Mutating a minibinder against a Zoogloeaceae nuclease

The target was a nuclease (SNase domain protein) from Zoogloeaceae.

Target sequence: MTGYAAAALFTLGSLQTSSAYELTGRIISIADGDTVTLLDANLQQHKIRLSGIDAPERRQPFGNRSRLHLGALVFGRQVTADCPKTDRYNRAVCRLEVDGVDANLAQIEAGMAWHYKDYAREQRAPDRRRYAQAEDEARQSRRGLWADRAPVAPWDFRKARKNTPR

Starting binder: QDSVFDKLEKLFRDNGDSKAIDKFFDKYRKKFLAAQDDDDDDDDDDDDDDDASKFFDEFDDMMNELLDKLLQ

Predicted starting complex, target first:
């Protein structure tokens, strides 16, 4: 039979608009500690920005470690991505789940990313609270980037680089 | 890589057995994890020269080439 299966295919393949959506597929690229590429069953690539977190930049301290930690969580694995929106750069902004583990939260728990409150305003309140608590615990335990007594937030690092000659 | 690449290309083009595609990704994930455990335990700075970081860059190049061929 054809009707409902065809409708499901249309829903999956054609509706990437301002409403929330879900992606499933394999993580085939880890750009940094909060950005990955998902390959879906139709071989379409989706660039995903992990919602609610901000990882150290590639050239920032812990940037490479944050990237590798995310890789250990998700690289090559089938994941589900809960995506409240697509951003202006055409990245899906998503919470990644693999085997029941919230990978975004796991980055914060390990001290490999910051809970970024300004972008996190689009988070549901329970998730926002859980991410804030995980960051506080990572800070208190001095995990990952919190081993540095004066860590620089990625958004401050980006501002400092704009003001520095090449 | 040539014969592995050719087999994977055929597999993807044939709308292939998802089990074989799963096996491909499982193999490369295991290689990544092994590269992380291959500790020449230099306290690596956040430099992009370590083996695990290079693995991601090389895998990304291979996948882009494969997907580009499949879309031709």
């Amino acid at each position: 039979m054809t009707g409902y299966a065809a409708a499901a295919l249309f829903t999956l393949g054609s509706l990437q608009t301002s409403s929330a959506y879900e992606l499933t597929g394999r993580i085939i690229s880890i750009a940094d500690g909060d950005t990955v590429t998902l390959l879906d069953a139709n071989l379409q690539q989706h660039k995903i920005r992990l919602s609610g977190i901000d990882a150290p930049e590639r050239r920032q301290p812990f940037g490479n470690r944050s990237r590798l930690h995310l890789g250990a969580l998700v690289f090559g694995r089938q994941v589900t991505a809960d995506c409240p929106k697509t951003d202006r750069y055409n990245r899906a902004v998503c919470r990644l789940e693999v085997d029941g583990v919230d990978a975004n939260l796991a980055q914060i728990e390990a001290g490999m990313a910051w809970h970024y409150k300004d972008y996190a305003r689009e988070q549901r309140a329970p998730d926002r609270r859980r991410y804030a608590q995980a960051e506080d615990e990572a800070r208190q335990s001095r995990r990952g980037l919190w081993a540095d007594r004066a860590p620089v937030a990625p958004w401050d690092f980006r501002k400092a680089r704009k003001n520095t000659p090449r | 890589q040539d014969s592995v690449f050719d087999k994977l290309e055929k597999l993807f083009r044939d709308n292939g057995d998802s089990k074989a595609i799963d096996k491909f990704f499982d193999k490369y994930r295991k290689k990544f994890l092994a590269a992380q455990d291959d500790d020449d335990d230099d306290d690596d700075d956040d430099d992009d020269d370590d083996d695990a970081s290079k693995f991601f860059d090389e895998f990304d190049d291979m996948m882009n080439e494969l997907l580009d061929k499949l879309l031709q």

All structures and binding changes here were computed predictions, not experimental observations.

The Asp47Thr + Phe56Asn variant was dropped, with far worse predicted binding than the starting design, the initial baseline. In the binder, loop residue Asp47 had only grazed the target's Asn64, whereas Phe56 in helix 3 had packed against the target's Ile30, Arg67, Leu68, Gly71 and Phe75. The variant had no reliable pose. A small polar amide probably suited that largely nonpolar patch poorly, though neither mutation was tested alone.

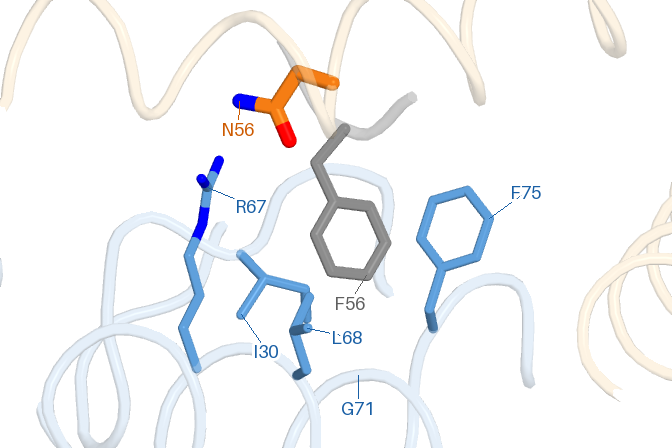
Phe56Asn laid onto the earlier pose, with the old side chain gray, the new one orange, and target Ile30, Arg67, Leu68, Gly71 and Phe75 blue. Only one of the repeated predictions is pictured each time, with dashes for its possible hydrogen bonds; the text goes by what most predictions agree on, which may be fewer bonds.

Arg29Ala rendered the binder less potent in the prediction. From helix 2, Arg29 had hydrogen-bonded to the target backbone at Gly71, Ala72 and Phe75 and packed against Phe75 and Arg77. Alanine kept only the Phe75 packing. The hydrogen bonds apparently outweighed any repulsion from the target's Arg77.

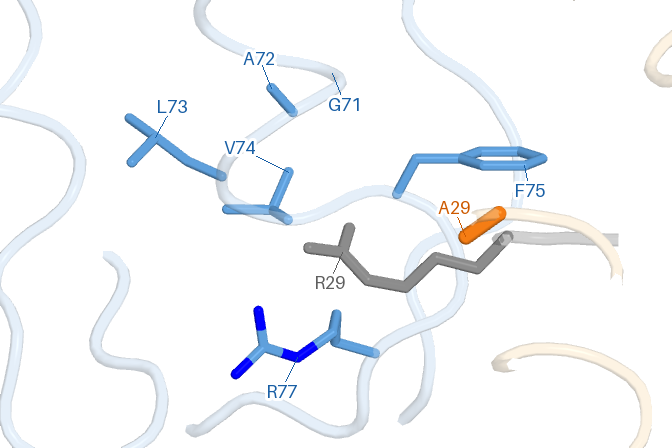
Arg29Ala beside target Gly71, Ala72, Phe75 and Arg77.

According to the prediction, Ala52Ser + Asp60Pro bound far worse than the baseline. In helix 3, Ala52 had rested on the target's Leu68 and Asp60 had hydrogen-bonded to its Ser29. No dependable pose emerged. Proline may have disrupted the helix, and serine may have suited the leucine less well.

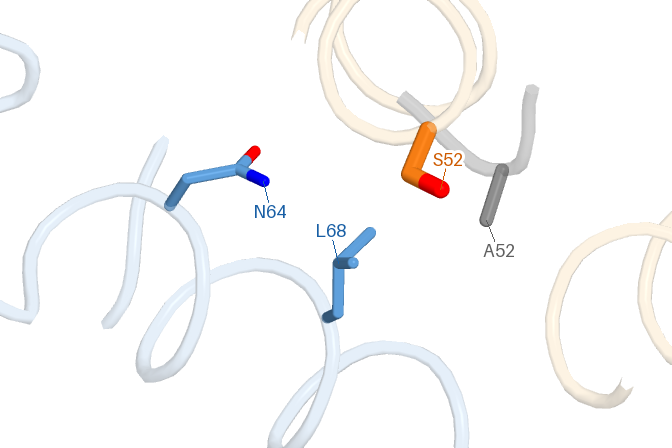
Ala52Ser laid onto the earlier pose, near target Asn64 and Leu68.

Under Asp22Glu + Asp46Tyr, the modelled interface was about as strong as before. In helix 2, Glu22 packed against the target's Arg26 where aspartate had formed a salt bridge. In the loop, Tyr46 still touched the target's Pro61 but gave up a salt bridge to Arg65 and a hydrogen bond to the Phe62 backbone. These polar contacts seemed dispensable, and the baseline stood.

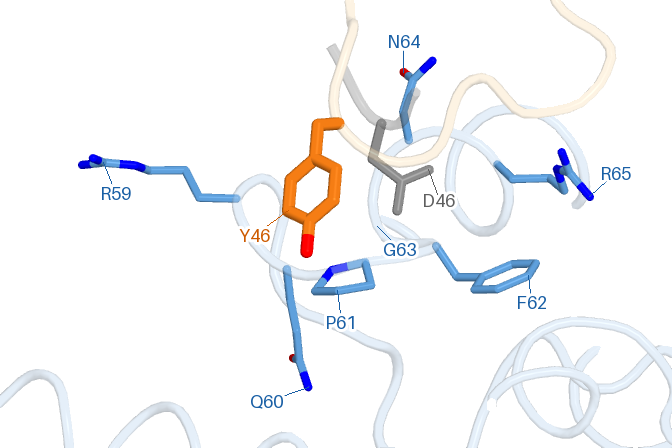
Asp46Tyr near target Pro61, Phe62 and Arg65.

Predicted binding after Gln36Lys + Asp45Ser improved, and this variant became the baseline. In helix 2, Gln36 had only brushed the target's Leu68 and Ala72, while lysine packed against both, plausibly through its long hydrocarbon stem. Loop position 45 made no lasting contact either way, although an indirect contribution could not be excluded.

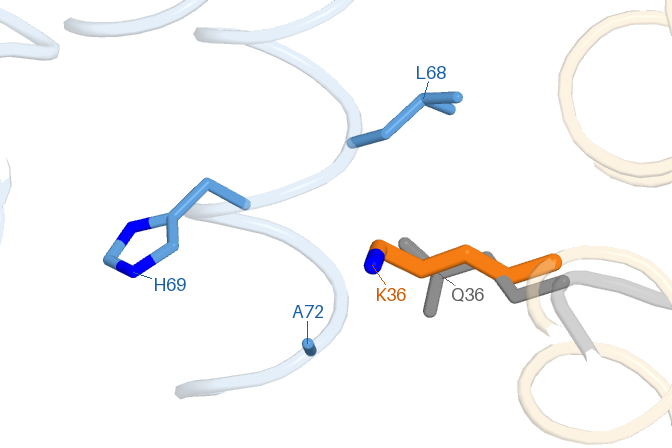
Gln36Lys beside target Leu68, His69 and Ala72.

The Tyr28Val + Asp48Tyr variant brought no clear predicted gain or loss and was set aside. Val28 in helix 2 packed against the target's Phe75, which tyrosine had scarcely reached. Loop residue 48 exchanged its salt bridge to the target's Arg58 for packing. The effects may have been small or may have cancelled.

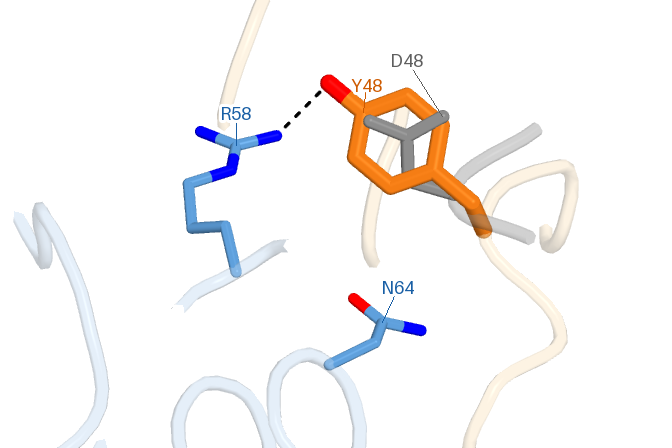
Asp48Tyr near target Arg58 and Asn64.

Phe59Tyr lowered the binder's predicted potency. Phe59 in helix 3 had packed against the target's Ile28 and Phe75. Tyrosine kept Phe75 but replaced the Ile28 packing with a hydrogen bond to that residue's backbone. Nonpolar contact with Ile28 appeared to be worth more than the new bond.

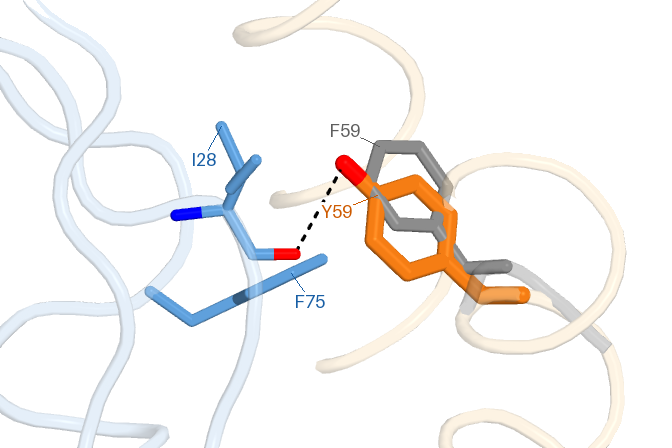
Phe59Tyr with target Ile28 and Phe75.

According to the prediction, Leu71His bound better than the baseline, which it replaced. Near the end of helix 3, leucine had hardly touched the target's Leu43. Histidine, whose ring nitrogens can donate or accept hydrogen bonds, formed one with the Leu43 backbone, probably securing this edge of the interface.

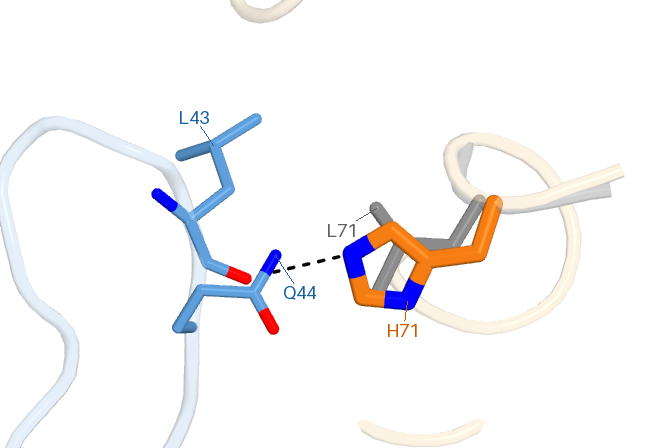
Leu71His beside target Leu43 and Gln44.

Under Phe25Gln, the computed interface became far weaker, with no trustworthy pose. Phe25 in helix 2 had lain against the target's Arg26, Ile28 and Gly76. This mutation came alone, suggesting that the ring was an anchor that a flexible polar amide could not replace.

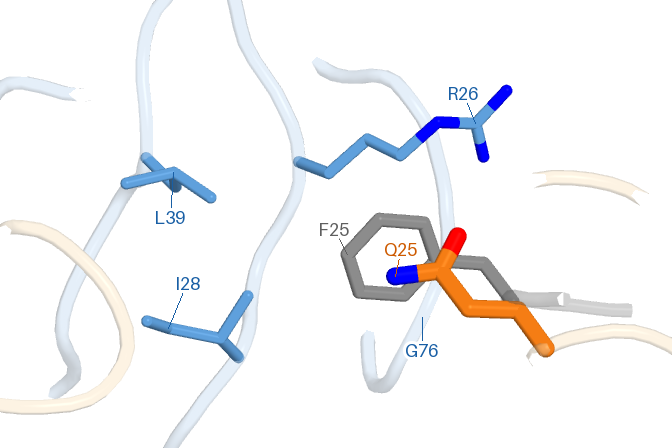
Phe25Gln laid onto the earlier pose, near target Arg26, Ile28, Leu39 and Gly76.

Predicted binding after Phe12His + Arg29Tyr fell sharply. His12 in helix 1 preserved the packing on the target's Leu43. Tyr29 hydrogen-bonded to the target's Ala72 backbone and packed on Ala72 and Phe75, but lost the Phe75 backbone bond and the Arg77 contact. The binder's Leu33 and Lys36 also came off Ala72. As with alanine, losing arginine's reach and hydrogen-bond donors was a likely cause, though His12 may have contributed.

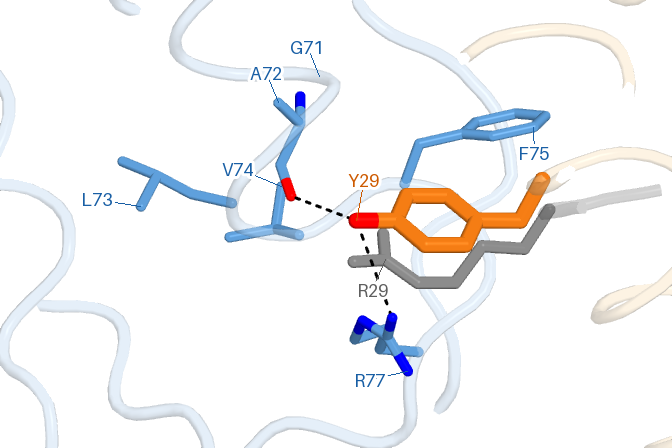
Arg29Tyr beside target Gly71, Ala72, Phe75 and Arg77.

The Phe56Tyr + Phe59Met variant was dropped, as it was predicted to bind far worse. Tyr56 retained most of the old packing but lost the target's Arg67. Met59 kept the target's Phe75 but not Ile28, from which the binder's Phe25 also withdrew. Uncovering Ile28 and bringing a hydroxyl into the nonpolar patch were both plausible costs.

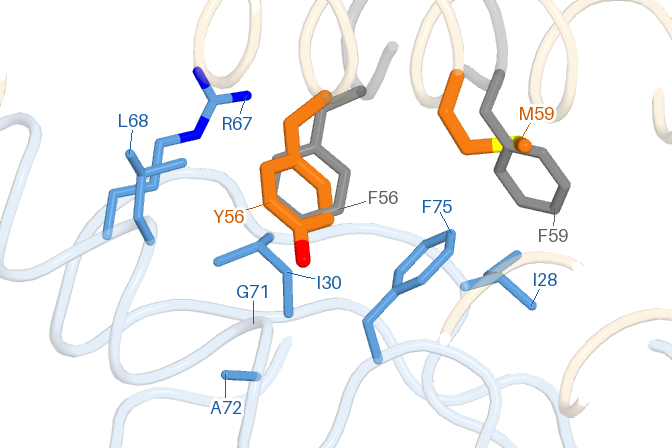
Phe56Tyr + Phe59Met with target Ile28, Ile30, Arg67, Leu68 and Phe75.

Asp44Asn + Phe56Asn rendered the binder far less potent in the model, and its pose shifted. Loop residue 44 lost its packing on the target's Arg65. Asn56 merely grazed the target's Arg67, abandoning Ile30, Leu68, Gly71 and Phe75. This echoed the earlier Asn56 variant and pointed again to a need for nonpolar packing there.

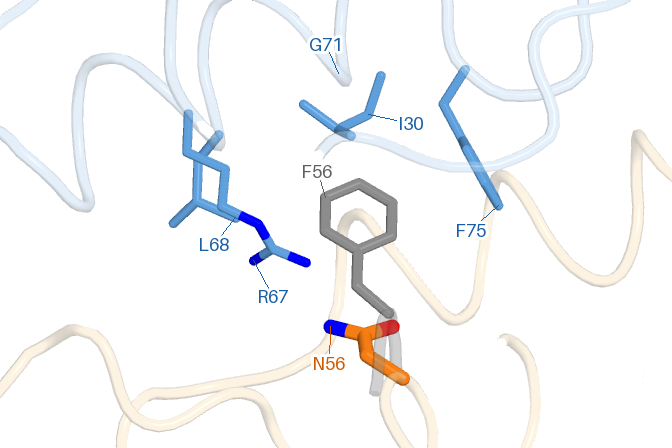
Phe56Asn near target Ile30, Arg67, Leu68, Gly71 and Phe75.

According to the prediction, Ser53Asn + His71Val bound worse than the baseline. In helix 3, Asn53 traded serine's hydrogen bond to the target's Asn64 for one to Arg67, and packed on Asn64 and Leu68. Val71 could not reproduce histidine's bond to the target's Leu43, consistent with that bond being useful. However, the binder's Asp46 also lost the target's Pro61, Phe62 and Arg65, so the cause remained uncertain.

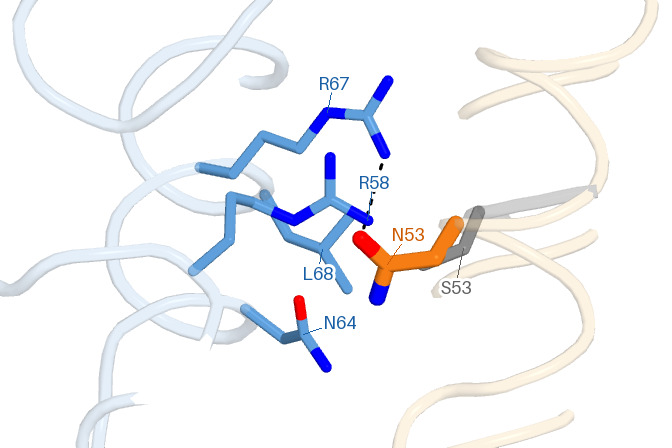
Ser53Asn near target Asn64, Arg67 and Leu68.

Under Tyr28Gln + Phe56Leu, the predicted interface became stronger, giving a new baseline. Gln28, like tyrosine, only skimmed the target's Phe75. Leu56 kept the target's Ile30, Arg67 and Phe75 but released Leu68 and Gly71, while the binder's Phe32 gained Leu68 and lost Ala72. The smaller, still nonpolar leucine may have let the helices settle better, but its effect was not isolated.

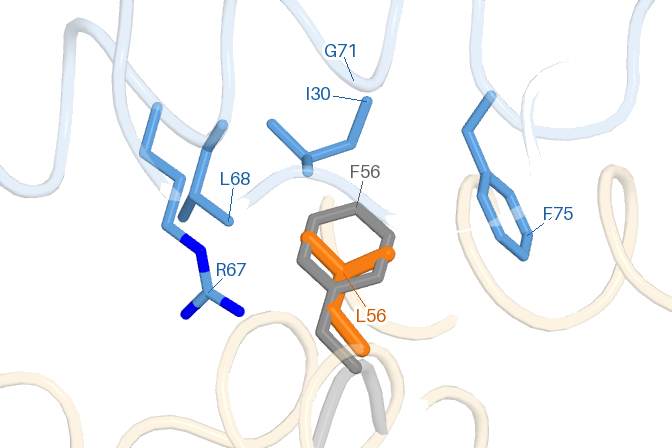
Phe56Leu with target Ile30, Arg67, Leu68, Gly71 and Phe75.

Predicted binding after Phe12Tyr + Asp47Asn was essentially unchanged, so the baseline stayed. Tyr12 kept the target's Leu43 but lost Leu39, while Asn47 gained a backbone hydrogen bond with the target's Asn64. The binder also lost the Asp44 salt bridge to Arg65 and the Phe59 packing on Ile28. The contacts did not explain why these losses cost so little.

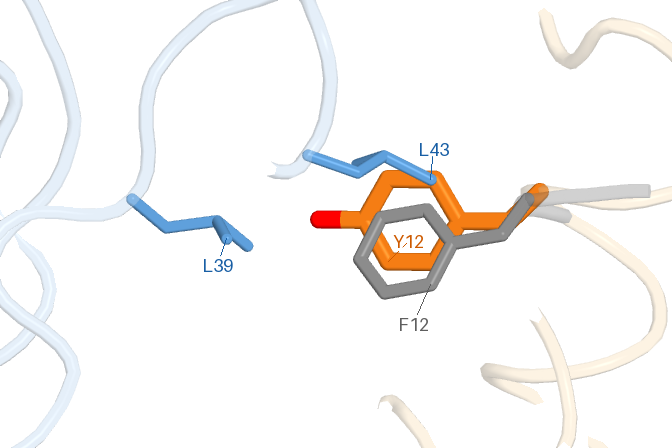
Phe12Tyr beside target Leu39 and Leu43.

The Ile21Val + Leu56Tyr variant was dropped for far worse predicted binding. The shorter Val21 in helix 2 nearly lost the target's Arg26. Tyr56 added packing on the target's Leu68 and Gly71, but the binder's Arg29 stopped packing on Phe75, Phe59 left Ile28, and Asp44 lost its salt bridge to Arg65. Tyrosine's bulk and hydroxyl may have unsettled its neighbors, though it was never tested alone.

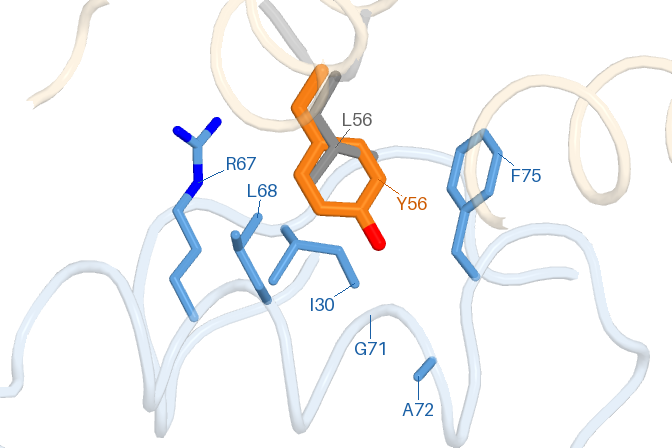
Leu56Tyr with target Ile30, Arg67, Leu68, Gly71 and Phe75.

The best design carried Tyr28Gln + Gln36Lys + Asp45Ser + Phe56Leu + Leu71His. It had a confidently modelled interface and was predicted to bind far better than the start.

Final binder: QDSVFDKLEKLFRDNGDSKAIDKFFDKQRKKFLAAKDDDDDDDDSDDDDDDASKFLDEFDDMMNELLDKLHQ

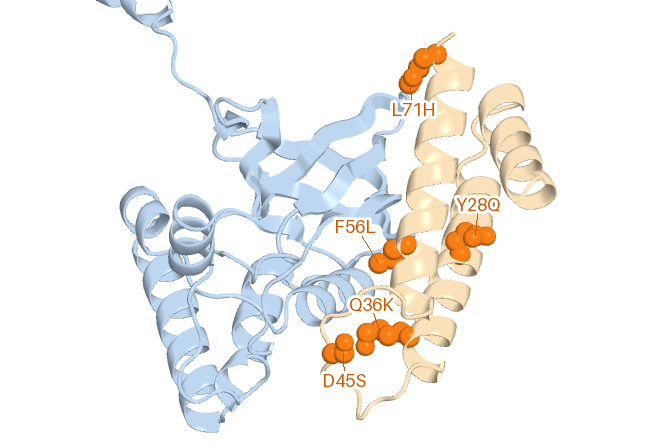
The final complex, with the target pale blue, the binder pale orange and the mutated side chains as orange spheres.

Overall, the predictions favored nonpolar cover for the target surface around Ile28, Ile30, Leu68 and Phe75. On the binder, that meant phenylalanine at 25 and 59, supported by Phe32, and a hydrocarbon side chain at 56, where leucine featured in the best design. They also favored hydrogen bonds to the target backbone from Arg29, at Gly71, Ala72 and Phe75, and from His71, at Leu43. Lys36 against the target's Leu68 and Ala72 accompanied a further gain. The binder's salt bridges from positions 22, 46 and 48 appeared replaceable, at least in the pairs tested.

The predictions disfavored glutamine at 25, alanine at 29 and tyrosine at 59. On the less direct evidence of paired mutations, they also argued against asparagine or tyrosine at 56, tyrosine at 29, methionine at 59, valine at 71 and proline within helix 3.